User: The target is a ribbon-helix-helix domain-containing protein from Alphaproteobacteria.

Target sequence: MTETPVHSNSSITKRSIYISGHRTSISLETAFWIKLKEICTDKGVSINECITQIDNRRIHKSEPNLSSAIRVFILNYIQKNNLSK

Starting nanobody, numbered sequentially: QVQLQESGGGLVQAGGSLKLSCTASGLISSIDAMGWFRQIARKKREFVASIASRNGRTNYLDSVKGRFIISRDDAKNTLYLQMNSLKPEDTAVYYCAADVFLFILTKASDDNYWGQGTQVTVSS

In silico complex, binder last:
Amino acid sequence: MTETPVHSNSSITKRSIYISGHRTSISLETAFWIKLKEICTDKGVSINECITQIDNRRIHKSEPNLSSAIRVFILNYIQKNNLSK
Amino acid sequence: QVQLQESGGGLVQAGGSLKLSCTASGLISSIDAMGWFRQIARKKREFVASIASRNGRTNYLDSVKGRFIISRDDAKNTLYLQMNSLKPEDTAVYYCAADVFLFILTKASDDNYWGQGTQVTVSS
């Protein structure tokens, strides 16, 4: 019994990305990954650049891991869009 | 919510200079990047220059590099664009923009905040 539903929005995928001159790993649910790609496309930035920006914002040592910061970024983005447009 | 107000546009001879200003108000602590875009008649808004609030990193449209200088006065919450060596092709409505999500602002997006624009006209 090794597989949940394939392509579930809640499925977590670990992804290796290159940011700030080094490789790092993020684990994101499919729904968050899809939304992140949509945001990046709308703003005309690559996924790696968008994640680099989010990582730079959390440079202060009180931040949790990068995956958590990405989820919060997406939540804030969605909340602004629901209220403004 | 962020409000932006441009000023400083006008008519200038080719080779001349103008300095545009954009004052931000409202939730200004949420601004991650500010920039200038321009709209030349009946075309899409074109990126001109931007500056990140956190580290002051700038980006410029290639055709304005060395002629335009973006800067910001944090105490006055004011963004500037010093435009030197102006050419007739720089004639446009110039818009101030702010992004509250990313420190790079190089593409116009509906989720940006925008000013009303200021006209710059460069005569031959």
């Amino acid at each position: 019994m090794t597989e949940t539903p394939v392509h579930s929005n809640s499925s977590i995928t670990k992804r290796s990305i290159y940011i700030s001159g080094h490789r790092t790993s993020i684990s994101l649910e499919t729904a968050f990954w899809i939304k992140l790609k949509e945001i990046c496309t709308d703003k005309g930035v690559s996924i790696n650049e968008c994640i680099t920006q989010i990582d730079n914002r959390r440079i202060h040592k009180s931040e949790p891991n990068l995956s958590s910061a990405i989820r919060v970024f997406i939540l804030n983005y969605i909340q602004k869009n629901n209220l403004s447009k | 919510q962020v409000q932006l107000q441009e000023s400083g546009g006008g008519l200038v001879q080719a080779g001349g200079s103008l300095k545009l200003s954009c004052t931000a108000s409202g939730l200004i602590s949420s601004i991650d990047a500010m920039g200038w875009f321009r709209q030349i008649a009946r075309k899409k808004r074109e990126f001109v220059a931007s500056i990140a609030s956190r580290n002051g990193r700038t980006n410029y449209l290639d055709s304005v590099k060395g002629r335009f200088i973006i800067s910001r006065d944090d105490a006055k919450n004011t963004l500037y664009l010093q435009m030197n060596s102006l050419k007739p092709e720089d004639t446009a409505v110039y818009y101030c923009a702010a992004d509250v999500f990313l420190f790079i602002l190089t593409k116009a997006s509906d989720d940006n905040y925008w000013g009303q624009g200021t006209q710059v006209t460069v005569s031959s």

Reply: The structures and outcomes described here are computed predictions, not measurements, and real binding may differ.

User: Does D99E, in the binder's CDR3, reduce its hold on the target?

Reply: No, the predicted hold becomes firmer. D99 already forms a salt bridge with target K43. Glutamate keeps that bridge and also packs against the lysine, probably thanks to its extra methylene. This candidate becomes the baseline.

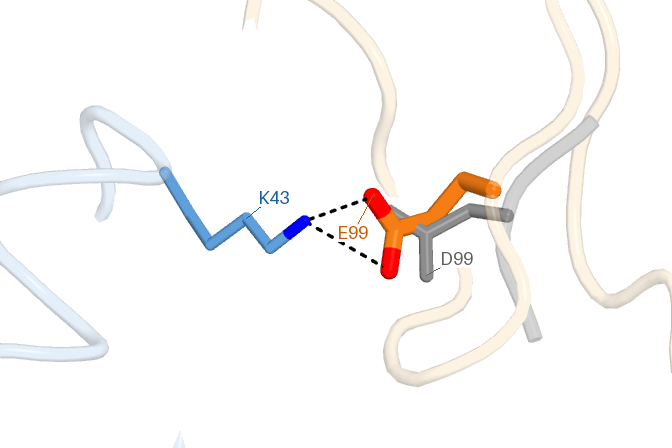
D99E beside target K43, with the old side chain gray, the new one orange and the target blue. Only one of the repeated predictions is pictured each time, with dashes for its possible hydrogen bonds; the text goes by what most predictions agree on, which may be fewer bonds.

User: Is R54Y with E99D and S109V predicted to improve on the baseline?

Reply: No, it is a large step backward, with no reliable binding arrangement. R54, in CDR2, only grazes target N56 and R57. However, valine cannot make S109's side-chain hydrogen bond to target D42, and aspartate shortens the reach toward K43. Either could contribute.

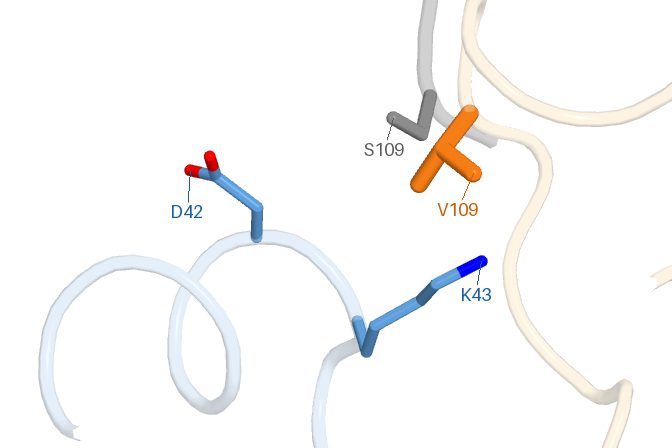
S109V with target D42 and K43.

User: F101W, L102F and I104P, all in CDR3: good idea or bad idea for binding?

Reply: Good idea; predicted affinity rises. W101 keeps the packing against target F73, Y77 and K80 and adds N76, but loses a backbone hydrogen bond to R57. F102 trades target K43 for C50, I54 and R57 while retaining Q53 and F73. P104 keeps only V45, giving up E49 and Q53.

Binder F103 also shifts toward target I39 and K43, losing its backbone hydrogen bond to Q53. Larger aromatics plausibly cover this partly hydrophobic helical surface better, though no substitution can take sole credit. All three enter the baseline.

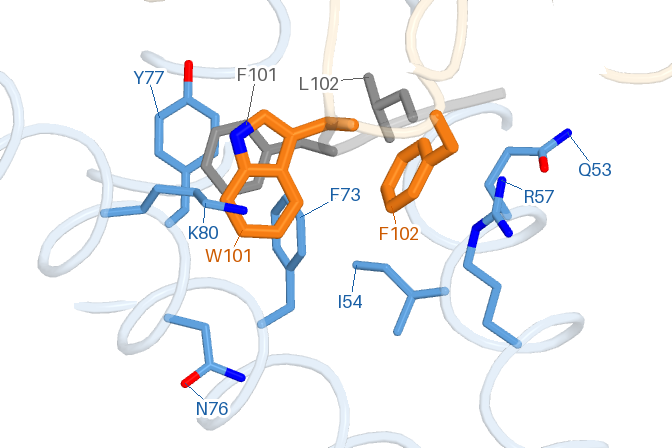
F101W and L102F with target Q53, I54, R57, F73, N76, Y77 and K80.

User: Does F103E weaken the hold?

Reply: Yes, the predicted hold is greatly reduced, and no dependable complex emerges. F103 lies against target I39, K43, V45, C50 and F73. A carboxylate probably suits that mostly nonpolar patch poorly in this loop arrangement.

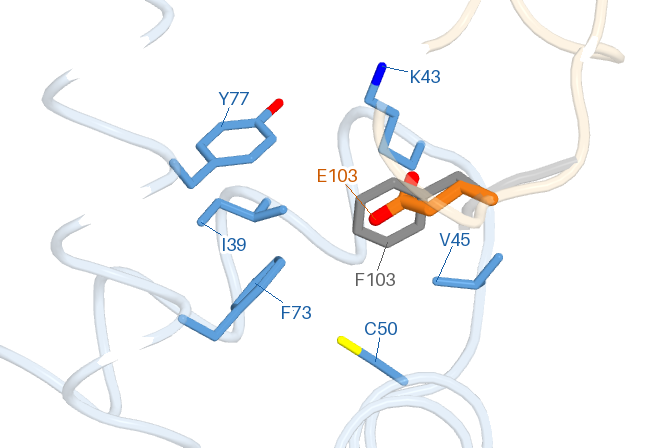
F103E laid onto the baseline pose, with target I39, K43, V45, C50, F73 and Y77.

User: Is F102L with S109G an improvement?

Reply: No, it is predicted to be far worse, without a settled position on the target. Leucine offers less surface than the ring touching target C50, Q53, I54, R57 and F73, and glycine removes the hydroxyl that bonds to D42.

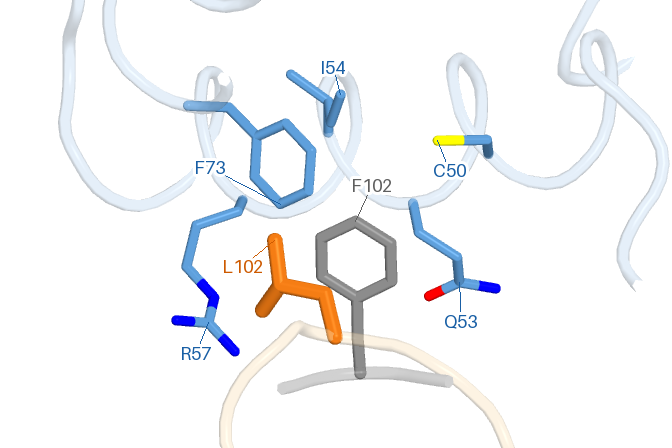
F102L with target C50, Q53, I54, R57 and F73.

User: F103G, K107R and S109T: good or bad for binding?

Reply: Bad; predicted binding drops sharply and placement becomes uncertain. Glycine removes F103's packing side chain. K107 hydrogen-bonds to the backbone of target T41, and S109 to D42. Their replacements keep similar chemistry but change shape, so the cause remains unresolved.

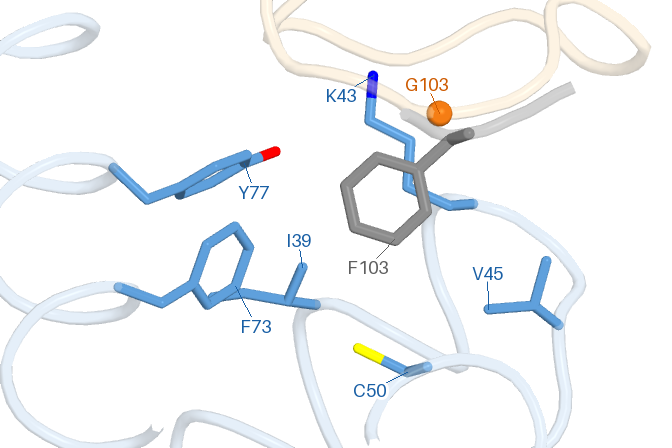
F103G laid onto the baseline pose, with target I39, K43, V45, C50, F73 and Y77.

User: Do S30R, E99D and Y113H loosen the binder's grip?

Reply: Yes, severely: the prediction finds no convincing fit. S30, in CDR1, has no consistent target contact, and Y113 only brushes target S84. That makes shortening E99, the salt-bridge partner of target K43, the likeliest cause.

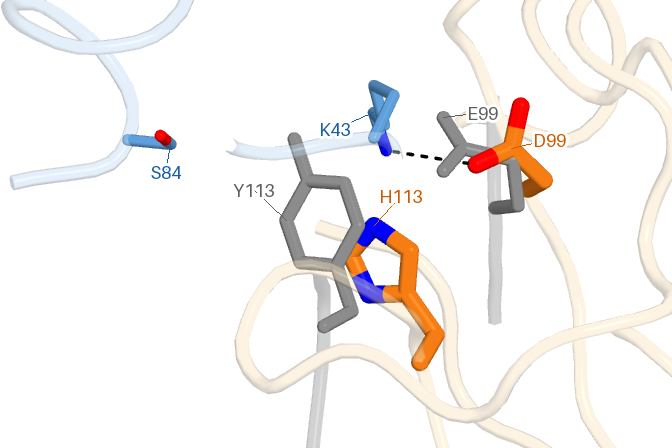
E99D and Y113H with target K43 and S84.

User: Does E99Q with S109W and Y113D beat the baseline?

Reply: No, it is predicted to fall far behind, with no clear docking position. Glutamine lacks the charge for the salt bridge to target K43, while tryptophan may crowd the spot where S109 meets D42. Y113 has little contact to lose.

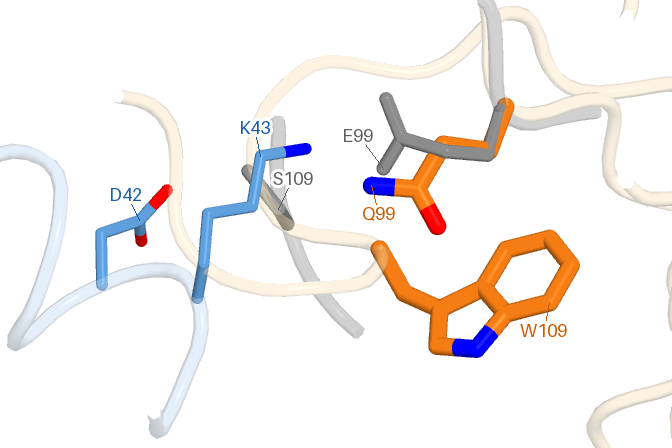
S109W and E99Q laid onto the baseline pose, with target D42 and K43.

User: S109K alone: good idea or bad idea?

Reply: Bad idea; predicted affinity plunges and the complex is poorly defined. Lysine might seem suited to target D42, but S109 also sits against K43. A long, positive side chain probably overshoots the short hydrogen bond or repels that lysine.

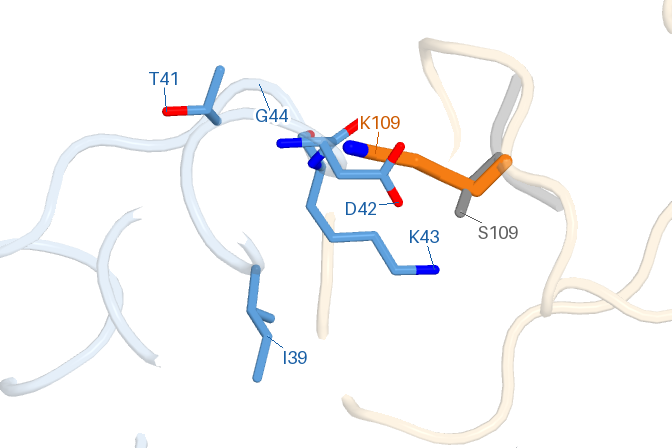
S109K laid onto the baseline pose, with target I39, T41, D42, K43 and G44.

User: Does D111L, in CDR3, reduce the hold?

Reply: Yes, the modelled hold weakens greatly, leaving no trustworthy arrangement. D111 sits near the like-charged target D42, but hydrogen-bonds to Y77 and N81. Leucine's side chain cannot, and that loss apparently outweighs any relief from repulsion.

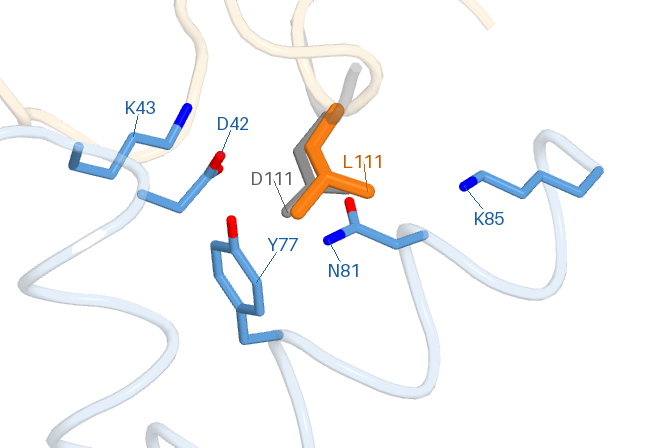
D111L laid onto the baseline pose, with target D42, K43, Y77, N81 and K85.

User: Is W101F with F102G predicted to be better?

Reply: No, it is a major setback, with no reliable placement. The smaller ring offers less surface to target F73, N76, Y77 and K80, and glycine removes F102's side-chain packing altogether.

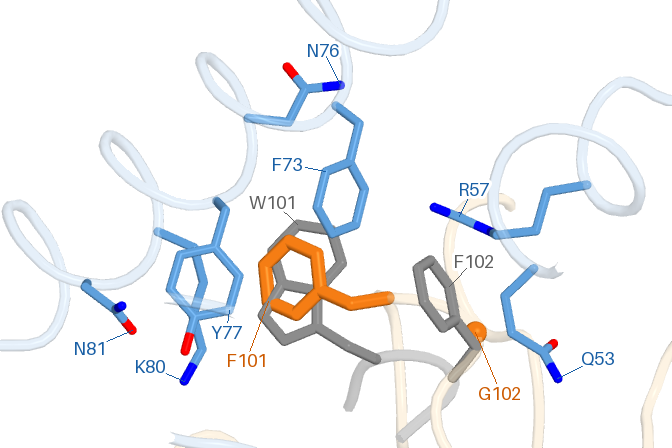
W101F and F102G with target Q53, R57, F73, N76, Y77, K80 and N81.

User: F102I: good or bad for binding?

Reply: Bad; computed binding falls steeply, without a well-defined complex. Isoleucine is still hydrophobic, so the patch around target C50, I54 and F73 seems to favor the size or flatness of phenylalanine.

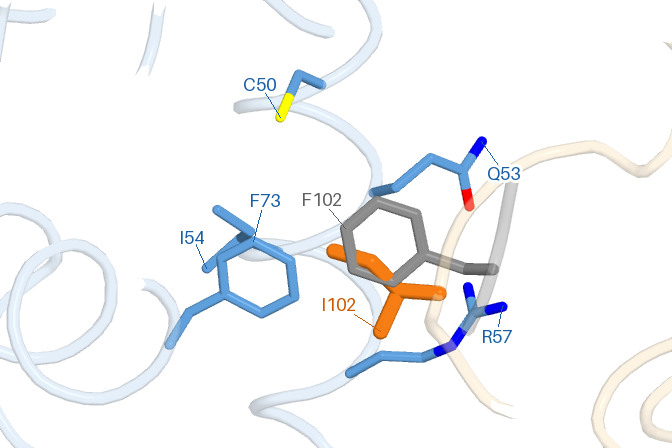
F102I with target C50, Q53, I54, R57 and F73.

User: Does E99D by itself weaken the hold?

Reply: Yes, the predicted hold is much reduced and the binder's position becomes uncertain. The charge is unchanged, suggesting that reach toward target K43 matters. Aspartate makes that bridge in the starting design, so the severity seems to depend on the surrounding loop.

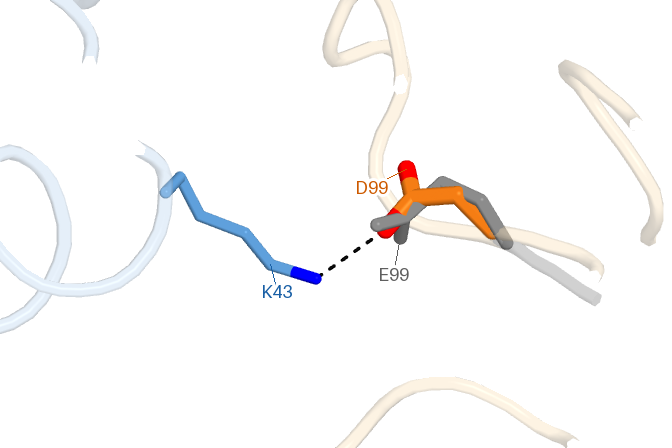
E99D beside target K43.

User: Do W101G, F102Y and N112Y improve on the baseline?

Reply: No, they are predicted to be much worse, with no credible fit. Glycine strips away W101's packing on target F73, N76, Y77 and K80. Tyrosine at 102 brings a hydroxyl to a partly nonpolar patch, while N112 only skims target K43. Their effects cannot be separated.

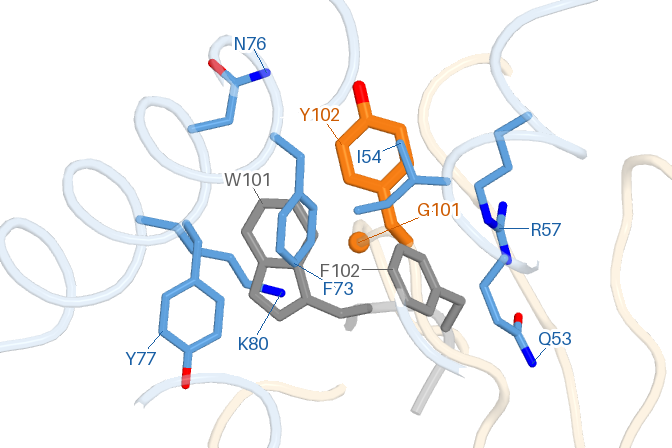
F102Y and W101G with target Q53, I54, R57, F73, N76, Y77 and K80.

User: F102M with F103M: good idea or bad idea?

Reply: Bad idea; expected affinity drops heavily and no clear arrangement remains. Both rings rest on target C50 and F73. Flexible methionines preserve hydrophobicity but probably reproduce that shape poorly.

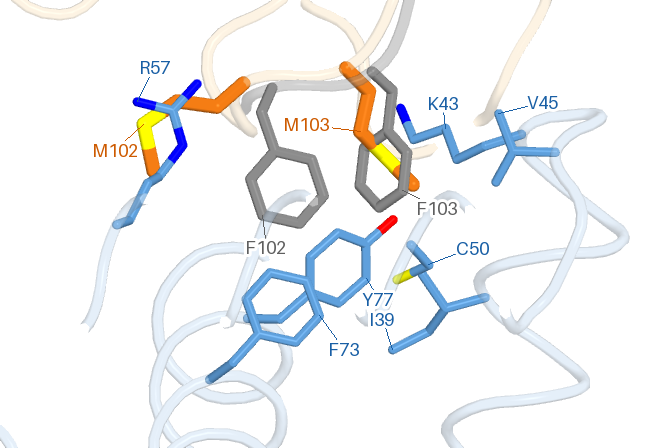
F103M and F102M laid onto the baseline pose, with target I39, K43, V45, C50, R57, F73 and Y77.

User: Do S30D, R54M and F103V reduce the hold?

Reply: Yes, the predicted hold is far weaker, with uncertain docking. S30 has no lasting contact, and methionine removes R54's like-charge pairing with target R57. Valine, though, may be too small for F103's patch around target I39, V45 and F73.

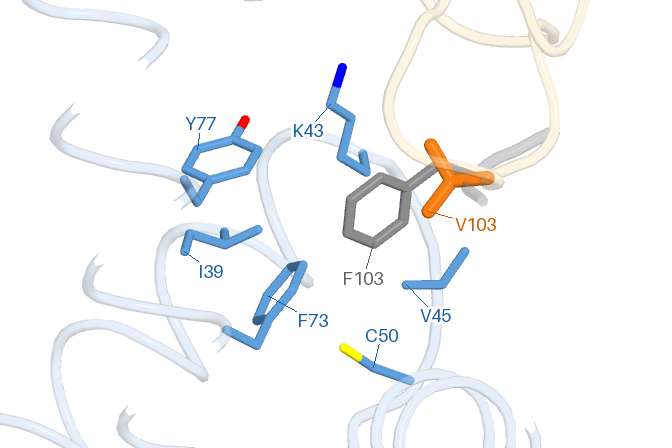
F103V laid onto the baseline pose, with target I39, K43, V45, C50, F73 and Y77.

User: Is D32V with F103E an improvement on the baseline?

Reply: Yes, a large predicted improvement. In CDR1, D32 has no steady contact in the baseline, and V32 only grazes target R57. E103 gives up the ring's packing and makes a backbone hydrogen bond to target Q53.

Binder E99 and W101 now pack against target K43, and W101's backbone bonds to R57. Binder R54 no longer sits close to that arginine, while F102 loses contact with R57 and P104 with V45.

Since F103E alone fares badly, D32V makes the difference in this pairing. Removing one negative charge may help the loops accommodate another, but valine's own contact does not explain the gain. Both substitutions join the baseline.

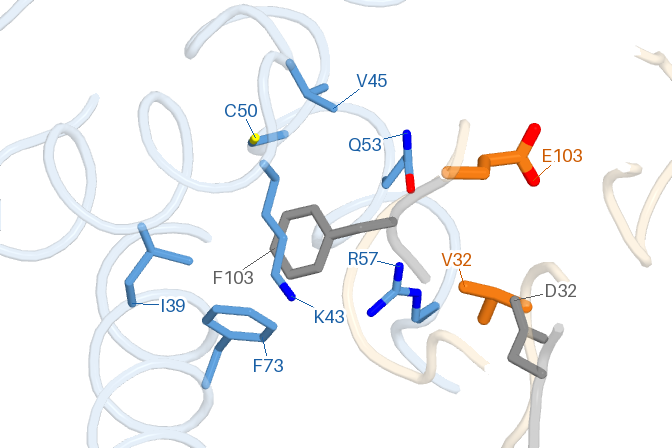
F103E and D32V with target I39, K43, V45, C50, Q53, R57 and F73.

User: E99D with W101F: good or bad for binding?

Reply: Bad; predicted binding drops, though the binder stays docked. D99 keeps the salt bridge to target K43, and F101 keeps the backbone bond to R57 and the packing on F73, Y77 and K80. Both smaller side chains stop packing against K43, and binder F102 loses target I39, which plausibly explains the decline.

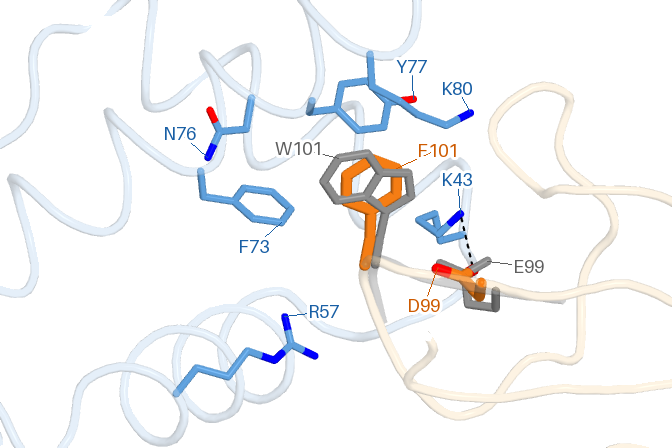
W101F and E99D with target K43, R57, F73, N76, Y77 and K80.

User: Do E99N, S109P and Y113P loosen the hold?

Reply: Yes, the predicted hold is drastically reduced, with no dependable complex. Asparagine cannot form the salt bridge to target K43, and proline lacks the hydroxyl for D42. Y113 hardly reaches target K80, but prolines may distort the loop.

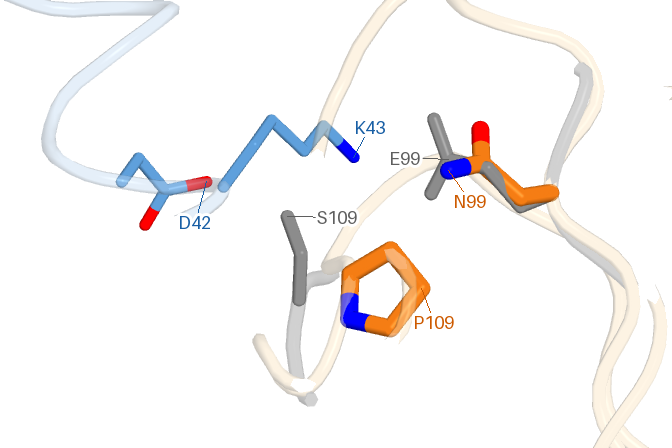
E99N and S109P laid onto the baseline pose, with target D42 and K43.

User: Which design is best overall, and what does this target want?

Reply: The best carries D32V, D99E, F101W, L102F, F103E and I104P. It has a confidently modelled interface and is predicted to bind far better than the start.

Its sequence: QVQLQESGGGLVQAGGSLKLSCTASGLISSIVAMGWFRQIARKKREFVASIASRNGRTNYLDSVKGRFIISRDDAKNTLYLQMNSLKPEDTAVYYCAAEVWFEPLTKASDDNYWGQGTQVTVSS

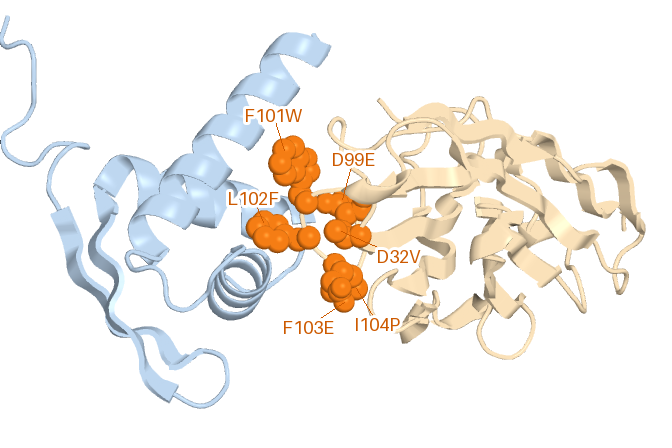
The final complex, with the target pale blue, the binder pale orange and the changed side chains as orange spheres.

The predictions favor an interface carried by CDR3. Binder position 99 suits glutamate, which both pairs with and packs against target K43. Tryptophan at 101 covers target K43, F73, Y77 and K80, and phenylalanine at 102 fits against I39, C50, Q53, I54 and F73. Glutamate at 103, bonding through its backbone to target Q53, is favored together with valine at 32, but not alone.

The polar anchors are binder K107, bonding to the backbone of target T41; a small serine at 109 for D42; and aspartate at 111 for K43 and Y77. The predictions argue against shortening or neutralizing E99, shrinking the aromatics at 101 and 102, placing a long positive side chain at 109, or making 111 hydrophobic.